Antibody Fv designs against a Clostridium dodecin domain

A lysine on a helix, flanked by a tryptophan and an aspartate, was the most distinctive residue of this site on a dodecin domain-containing protein from an unclassified Clostridium. All structures and outcomes here were computed by a structure prediction model, not measured, and real binding may differ.

Target sequence: MTVEKHIRVRGSSNISWKDAIVQTISEASKTINYISEVKVIDQTANIQDGKITEYFAEIELTFYIDHSNM

Starting Fv: VH: QVQLVQSGAEVKKPGASVKVSCKASGYTFTFYYMNWVRQAPGQGLEWMGWIFPLISLTNYAQKVQGRVTMTADTSTSTAYMDLRSLRSDDTAVYYCARDPYGLGGSDGELDYVWGQGTTVTVSS VL: DIVMTQTPLSLSVTPGQPASISCKSSQSLDFANSIKLLYWYLQKPGQPPQLLIYEASKRASGVPDRFSGSGSGTDFTLKISRVEAEDVGIYYCMQEVQDKETFGQGTKVEIK

Computed backbone of the complex, before any changes:
Amino acid sequence: MTVEKHIRVRGSSNISWKDAIVQTISEASKTINYISEVKVIDQTANIQDGKITEYFAEIELTFYIDHSNM
Amino acid sequence: QVQLVQSGAEVKKPGASVKVSCKASGYTFTFYYMNWVRQAPGQGLEWMGWIFPLISLTNYAQKVQGRVTMTADTSTSTAYMDLRSLRSDDTAVYYCARDPYGLGGSDGELDYVWGQGTTVTVSS
Amino acid sequence: DIVMTQTPLSLSVTPGQPASISCKSSQSLDFANSIKLLYWYLQKPGQPPQLLIYEASKRASGVPDRFSGSGSGTDFTLKISRVEAEDVGIYYCMQEVQDKETFGQGTKVEIK
């Protein structure tokens, strides 16, 4: 029996949204096994004095829990 | 070693569509952004967009927005660029180029790996 | 979209002499911490582009120290201290601020 789970996580980068997405997926992969799908939910930024100071990516991870092994 | 092998030359009429393929090998295909760049005869490089195959996330250049679709088939490690409503000024060599930026980390050189190019000729 | 404008578009240089290529962006790249996303490429005849400079001023591995990059804001410069025959080709600046890439028009460098 396989159970599908969805979680939302938010990561950041001081360089770009491309980097924020990669870093968020990489970090989540360290603790979540069997990730089957990733969806970008939002890309935002902090702005101070007319400059972008931080890029954020919010992603939704889909993964499976295999109850036959638990 | 990383290789990108593109589909063969195409001759099209105005108003038609073209779909160029780019088969990747030698690395984890889904881990890296894939760019498409074209070069018209005697002209400079023009970025068309990128796809992140892992999540099918795309970003297109404004000039081709609405006419281009970039896709990836992860089972065959192949990226596709579909350009619709072709015009004579779409005549160019089309390149796929693997971005060094991705989940496998930077290659340290921040350089692309380029396909051999696909010539698309649009003529009446 | 950010437009990158190179000058000159063509440069004829005596071997051993310096060359300088200017790249100007249509808006300041400082707004996005974007000096890290400014690149210079060389496309030699019959070859794909190769990276020379990243982060506006850092040489890629294997690139001779006669190549140097500088600049910020809207104004960026590539310098070749002594042009050699192997330096012939088309030079491009490129930026990827906000995940969109734009190339300059290119500067053709040839030996006189």

H: and L: mark the binder's heavy and light chains, each numbered sequentially rather than by an antibody scheme. Residues without a prefix belong to the target.

In the starting model that lysine, K18, formed salt bridges with H:D99 and L:E96 and lay against H:Y33, H:W50, H:Y101 and L:D99. The heavy chain also covered a hydrophobic patch of helix residues I21, V22 and I25 and strand residues V38 and V40. The light chain met N14, I15, W17, I52 and Y55. Each candidate was made from the working design, the best so far, and compared with it.

Candidate 1. The predicted binding call for H:W50->Q/H:L57->I/L:A32->W was a large loss. No reliable pose emerged. In CDR-H2, H:W50 had rested against K18 and H:L57 against V40, while L:A32 in CDR-L1 had hydrogen-bonded to Y55 through its backbone. Losing an aromatic face beside the lysine or crowding CDR-L1 could each have been responsible. The starting Fv remained the working design.

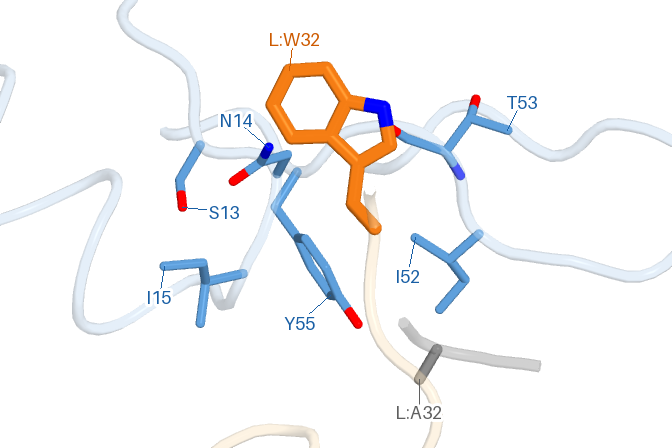
L:A32->W laid onto the earlier pose near N14, I52 and Y55, with the old side chain gray, the new one orange and target residues blue. The close-ups each come from a single predicted structure, whose polar contacts are dashed; the text goes by what most predictions agree on, which may be fewer bonds.

Candidate 2. For the H:D99->N/L:F31->Y/L:D99->M variant, the predicted strength of binding shrank sharply. The model could not place it with confidence. Asparagine in CDR-H3 removed a charge that had paired with K18, and methionine in CDR-L3 replaced an aspartate that had touched W17 and hydrogen-bonded to the K18 backbone. Removing both acids plausibly mattered, although L:F31, which had bound I52, changed too.

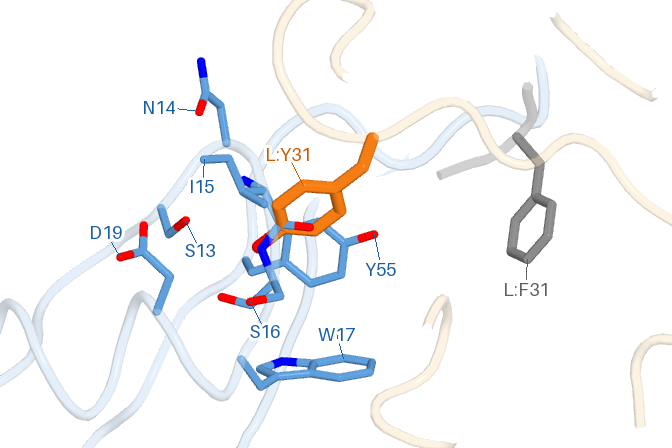
L:F31->Y laid onto the earlier pose near N14, I15, W17 and Y55.

Candidate 3. H:Y101->P/L:F31->D/L:S34->A on the target: probable severe impairment of predicted binding. No dependable complex was obtained. H:Y101 had covered K18 and hydrogen-bonded to D19, and proline may have distorted CDR-H3 as well as removing that bond. Aspartate replaced the ring lying on I52, while L:S34 had made no lasting contact.

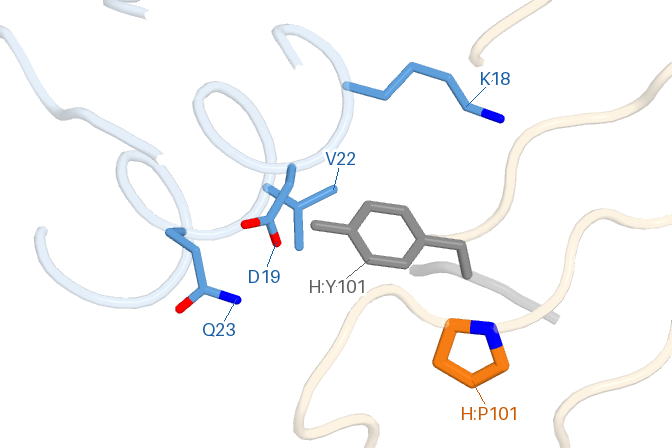
H:Y101->P laid onto the earlier pose near K18, D19 and V22.

Candidate 4. Computed for H:F52->M/H:L57->A/H:Y101->F: much weaker binding to the target. The pose was uncertain. H:F52 had covered I21 and V22, and H:L57 had reached V40, so a flexible methionine and a short alanine may have left the hydrophobic patch poorly filled. Phenylalanine at H:101 lacked the hydroxyl available to D19.

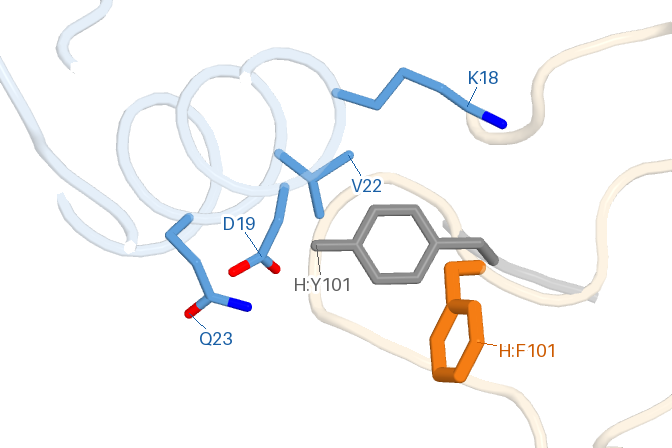
H:Y101->F laid onto the earlier pose near K18, D19 and V22.

Candidate 5. The predicted call for H:Y33->D/L:F31->Y/L:A32->G was a heavy loss of binding. It yielded no trustworthy pose. H:Y33 in CDR-H1 had both hydrogen-bonded to the K18 backbone and leaned on K18 and V22, a double role that short, charged aspartate seems ill suited to fill. Glycine may also have loosened CDR-L1 near I52 and Y55.

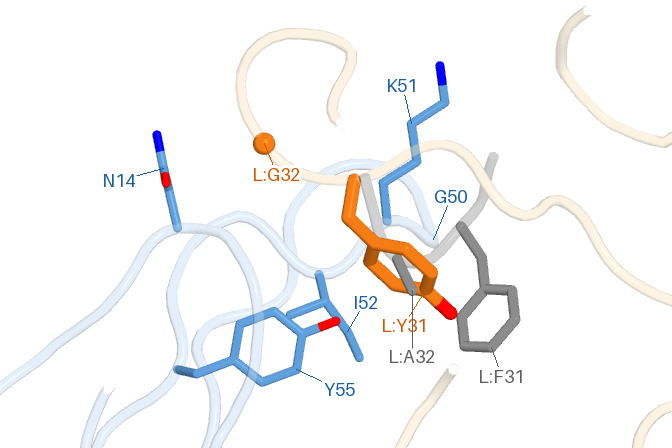
L:F31->Y/L:A32->G laid onto the earlier pose near N14, I52 and Y55.

Candidate 6. For H:W50->Y/L:F31->M/L:L37->Y, the modelled strength of binding fell. H:Y50 preserved the contact with K18, and L:Y37 in CDR-L1 stayed on I15 while adding a hydrogen bond to the N14 backbone. However, L:M31 gave up the packing and backbone bond with I52 and only grazed N14 and T53. Contacts from H:L54 to I25, H:L57 to V40 and L:A32 to Y55 also vanished, apparently outweighing the new bond.

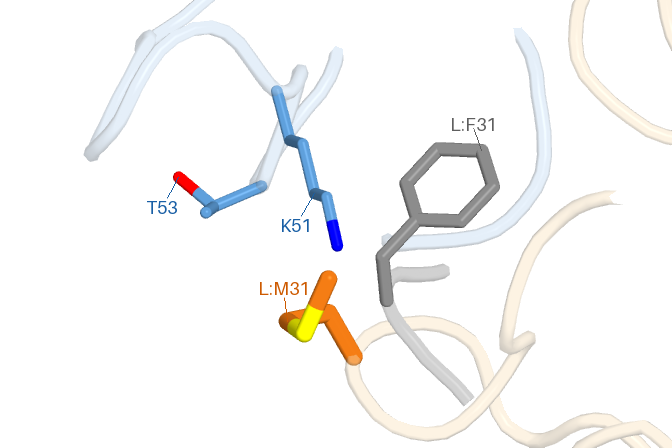
L:F31->M near K51 and T53, with the old binder laid onto the new pose.

Candidate 7. H:I55->K/L:L37->I/L:Q98->Y on the target: probably a wash in predicted binding. H:K55 lay against E37 instead of V38, L:I37 let go of I15, and L:Y98 only brushed W17. H:F52 shifted from I21 to I25, H:L54 moved from I25 to S36 and V38, and H:Y101 left K18. The rearrangement of CDR-H2 may have offset the losses. The working design was unchanged.

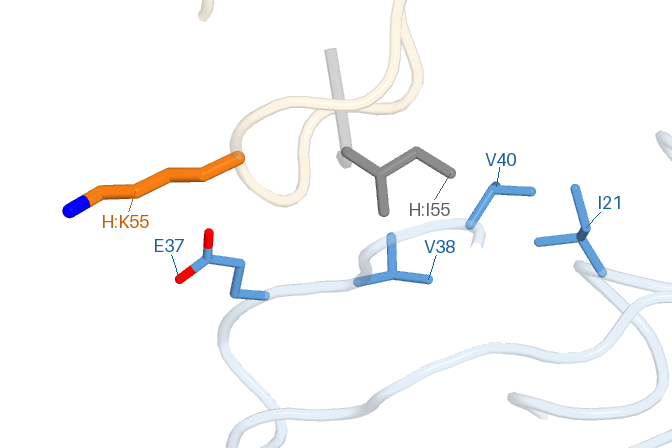
H:I55->K near I21, E37, V38 and V40.

Candidate 8. Computed for H:W50->G/H:D99->E/H:Y101->K: far weaker binding. The model found no convincing placement. All three positions had contacted K18. Glutamate kept the negative charge, but glycine removed an aromatic wall and lysine brought a positive charge near the target's own, either of which might have spoiled the fit.

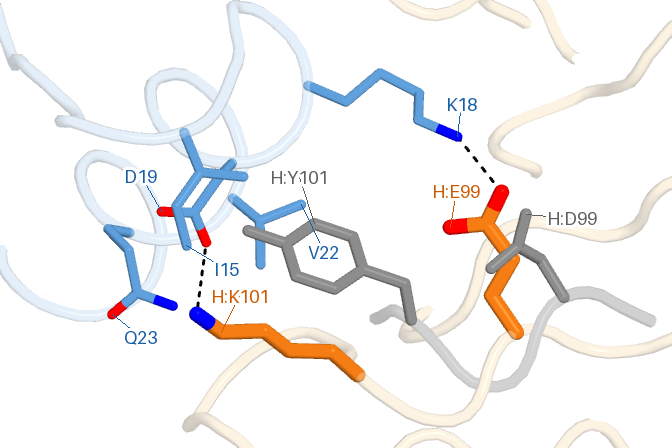
H:Y101->K/H:D99->E near K18, D19 and V22.

Candidate 9. The predicted binding call for H:I55->L/H:L57->F/L:L37->R was a loss. H:L55 kept V38, and H:F57 reached I21 as well as V40, while H:F52 moved from I21 to I25. L:R37 still lay on I15 but put its positive charge close to K18. Repulsion is a plausible cause, and the contacts of H:Y101 with K18 and L:D99 with W17 were also lost.

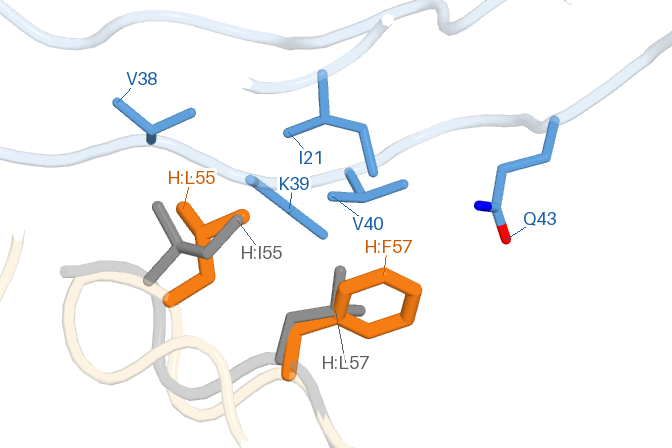
H:I55->L/H:L57->F near I21, V38 and V40.

Candidate 10. For the H:D99->E/H:L103->I/L:F31->L variant, the predicted strength of binding grew. H:E99 kept the K18 salt bridge. H:I103 touched only I25, where leucine had also met V22 and S26, but neighboring H:G104 gained a backbone hydrogen bond to S26. L:L31 moved from I52 to I15. H:L54 and H:I55 settled on V38 and V40, while H:L54 left I25, H:L57 left V40 and H:Y101 left K18. Better seating of the loops may explain the gain, which no single substitution could claim. This became the working design.

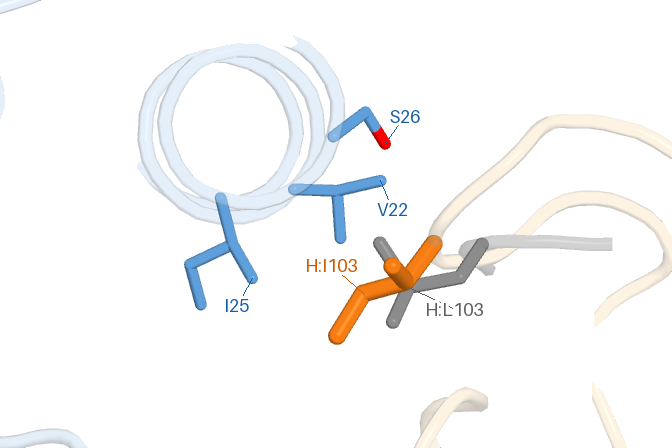
H:L103->I near V22, I25 and S26.

Candidate 11. H:Y33->S/L:A32->M/L:N33->D on the target: probable major impairment of modelled binding. No pose could be trusted. Serine kept a hydroxyl but lacked the reach and ring that tyrosine had used on K18 and V22. The CDR-L1 substitutions also altered residues that had touched T53 and hydrogen-bonded to the N14 backbone, so the cause was not isolated.

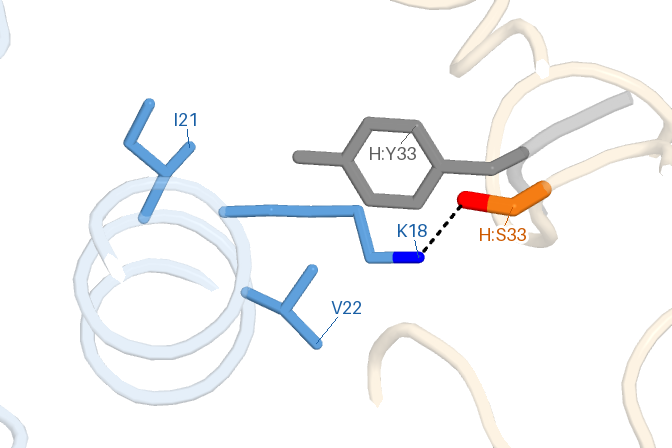
H:Y33->S near K18, I21 and V22.

Candidate 12. Computed for H:G105->S/L:A32->S/L:I35->R: much weaker binding. H:S105, like the glycine, made no lasting contact, and L:S32 stayed on T53. L:R35 lay against I15, which isoleucine had only grazed, and L:L37 also met I15, while H:I55 lost V40. These modest changes did not explain so large a drop.

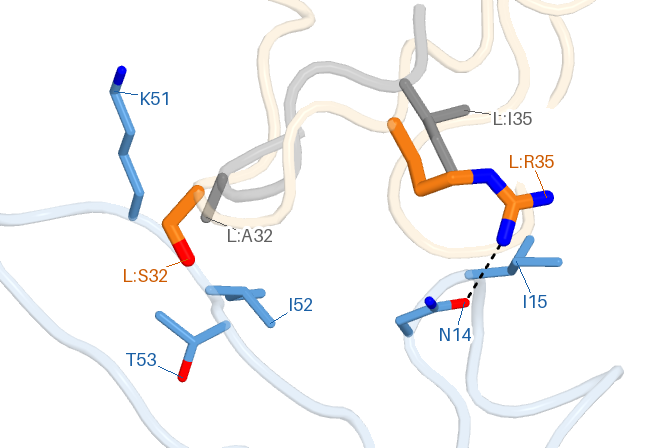
L:A32->S/L:I35->R near N14, I15 and T53.

Candidate 13. The predicted call for H:F52->L/H:E99->W/L:N33->Y was a large loss of binding. H:W99 lay against K18 and D19 but could not form the salt bridge. H:L52 touched V22 instead of I21, and L:Y33 stayed on N14 without its hydrogen bond. H:L54 traded V38 for I25, and H:I55 lost V40. New contacts from H:I103 to V22 and L:A32 to the I52 backbone did not compensate, suggesting that packing was a poor replacement for the polar pairings.

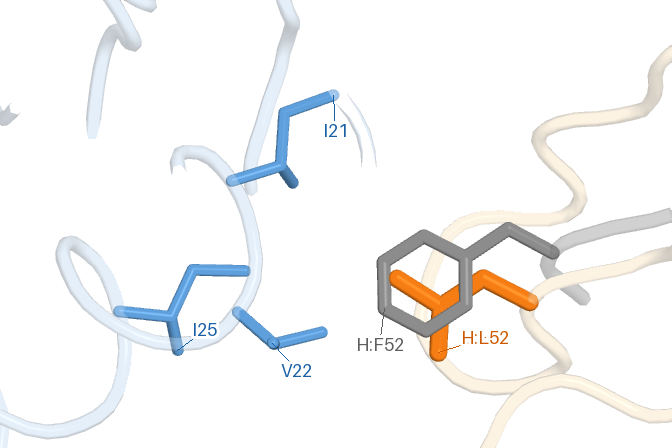
H:F52->L near I21, V22 and I25.

Candidate 14. For H:Y33->G/H:L57->G/L:D99->N, the expected strength of binding dropped steeply. The complex could not be modelled reliably. H:L57 had only skimmed I21 and Q43, so the likelier causes were the missing H:Y33 ring and the neutralized L:D99, both of which had engaged the K18 backbone.

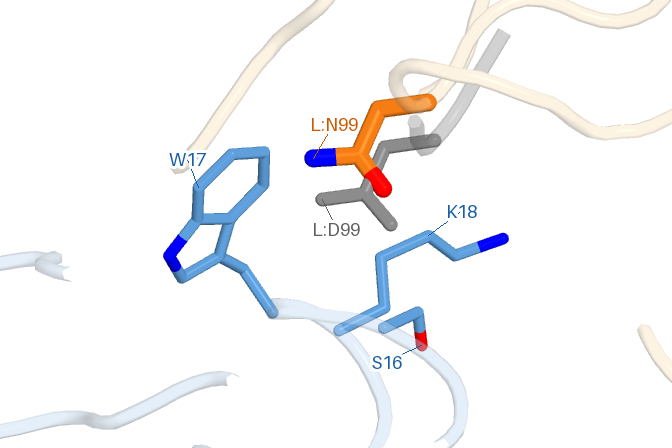
L:D99->N laid onto the earlier pose near S16, W17 and K18.

Candidate 15. H:P100->A/H:Y101->L/L:L31->E on the target: probable improvement in predicted binding. H:L101 settled against K18 and D19, where tyrosine no longer held a steady contact. H:A100 made no lasting contact, though replacing proline may have let CDR-H3 adjust. L:E31 left I15 and lightly touched K51, I52 and Y55, with no salt bridge seen, and L:N33 lost N14. Renewed cover over K18 is a plausible but untested explanation. All three substitutions entered the working design.

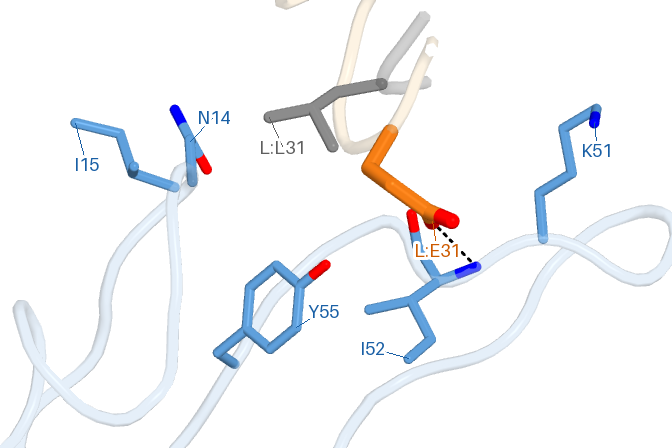
L:L31->E near I15, K51, I52 and Y55.

Candidate 16. Computed for H:W50->S/H:E99->A/L:E31->L: far weaker binding. H:S50 hydrogen-bonded to K18 in place of the tryptophan's packing, H:A99 lost the salt bridge, and L:L31 returned to I15. Since leucine had served at L:31 in an earlier working design, the damage more likely came from stripping K18 of an aromatic neighbor and an acid.

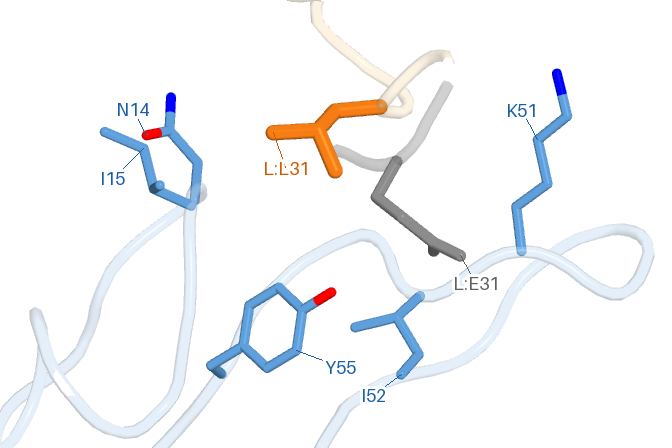
L:E31->L near I15, K51, I52 and Y55.

Candidate 17. The predicted binding call for H:Y33->R/H:L54->Y/L:D99->E was a severe loss. The model settled on no credible pose. Arginine put a positive charge where tyrosine had held K18, and glutamate lengthened the acid that had fitted against W17 and K18. H:L54 had only brushed I25 and V38, though tyrosine might have crowded them.

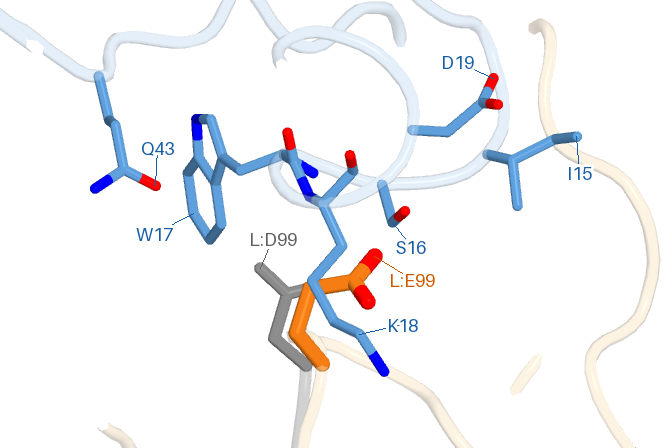
L:D99->E laid onto the earlier pose near S16, W17 and K18.

Candidate 15 was the best design overall, with a confidently modelled interface and predicted binding far better than the start. It carried H:D99->E/H:P100->A/H:Y101->L/H:L103->I/L:F31->E.

Final Fv: VH: QVQLVQSGAEVKKPGASVKVSCKASGYTFTFYYMNWVRQAPGQGLEWMGWIFPLISLTNYAQKVQGRVTMTADTSTSTAYMDLRSLRSDDTAVYYCAREALGIGGSDGELDYVWGQGTTVTVSS VL: DIVMTQTPLSLSVTPGQPASISCKSSQSLDEANSIKLLYWYLQKPGQPPQLLIYEASKRASGVPDRFSGSGSGTDFTLKISRVEAEDVGIYYCMQEVQDKETFGQGTKVEIK

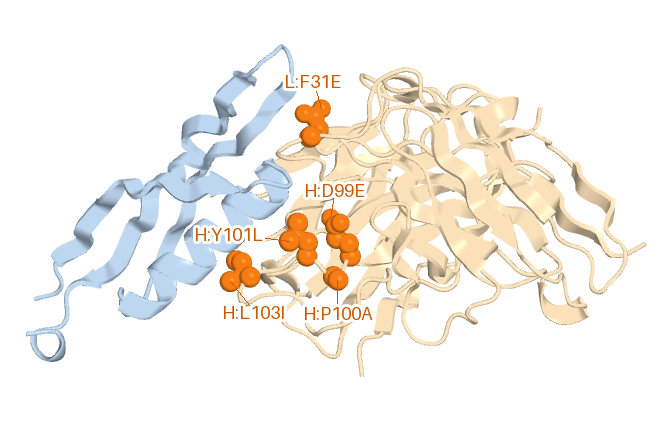
The whole final complex, with the target pale blue, the binder pale orange and side chains that differ from the start as orange spheres.

The predictions favored enclosing K18, with an acid at H:99 for the salt bridge, H:Y33 and H:W50 as aromatic walls, leucine at H:101, and L:D99 against W17 and the K18 backbone. Every candidate that replaced H:Y33, H:W50 or L:D99, or removed the H:99 acid, fared worse, although always alongside other substitutions.

The neighboring patch favored hydrophobic side chains: H:F52 on I21 and V22, H:I55 on V38 and V40, and H:I103 on V22, I25 and S26, with the H:G104 backbone bonded to S26. On the light chain, small L:A32 met the I52 backbone and T53, L:L37 covered I15, and L:Q98 lay on W17 and I52. L:31 did not need an aromatic ring. The predictions argued against adding positive charge near K18, neutralizing the acids around it, or shrinking its aromatic neighbors to small residues.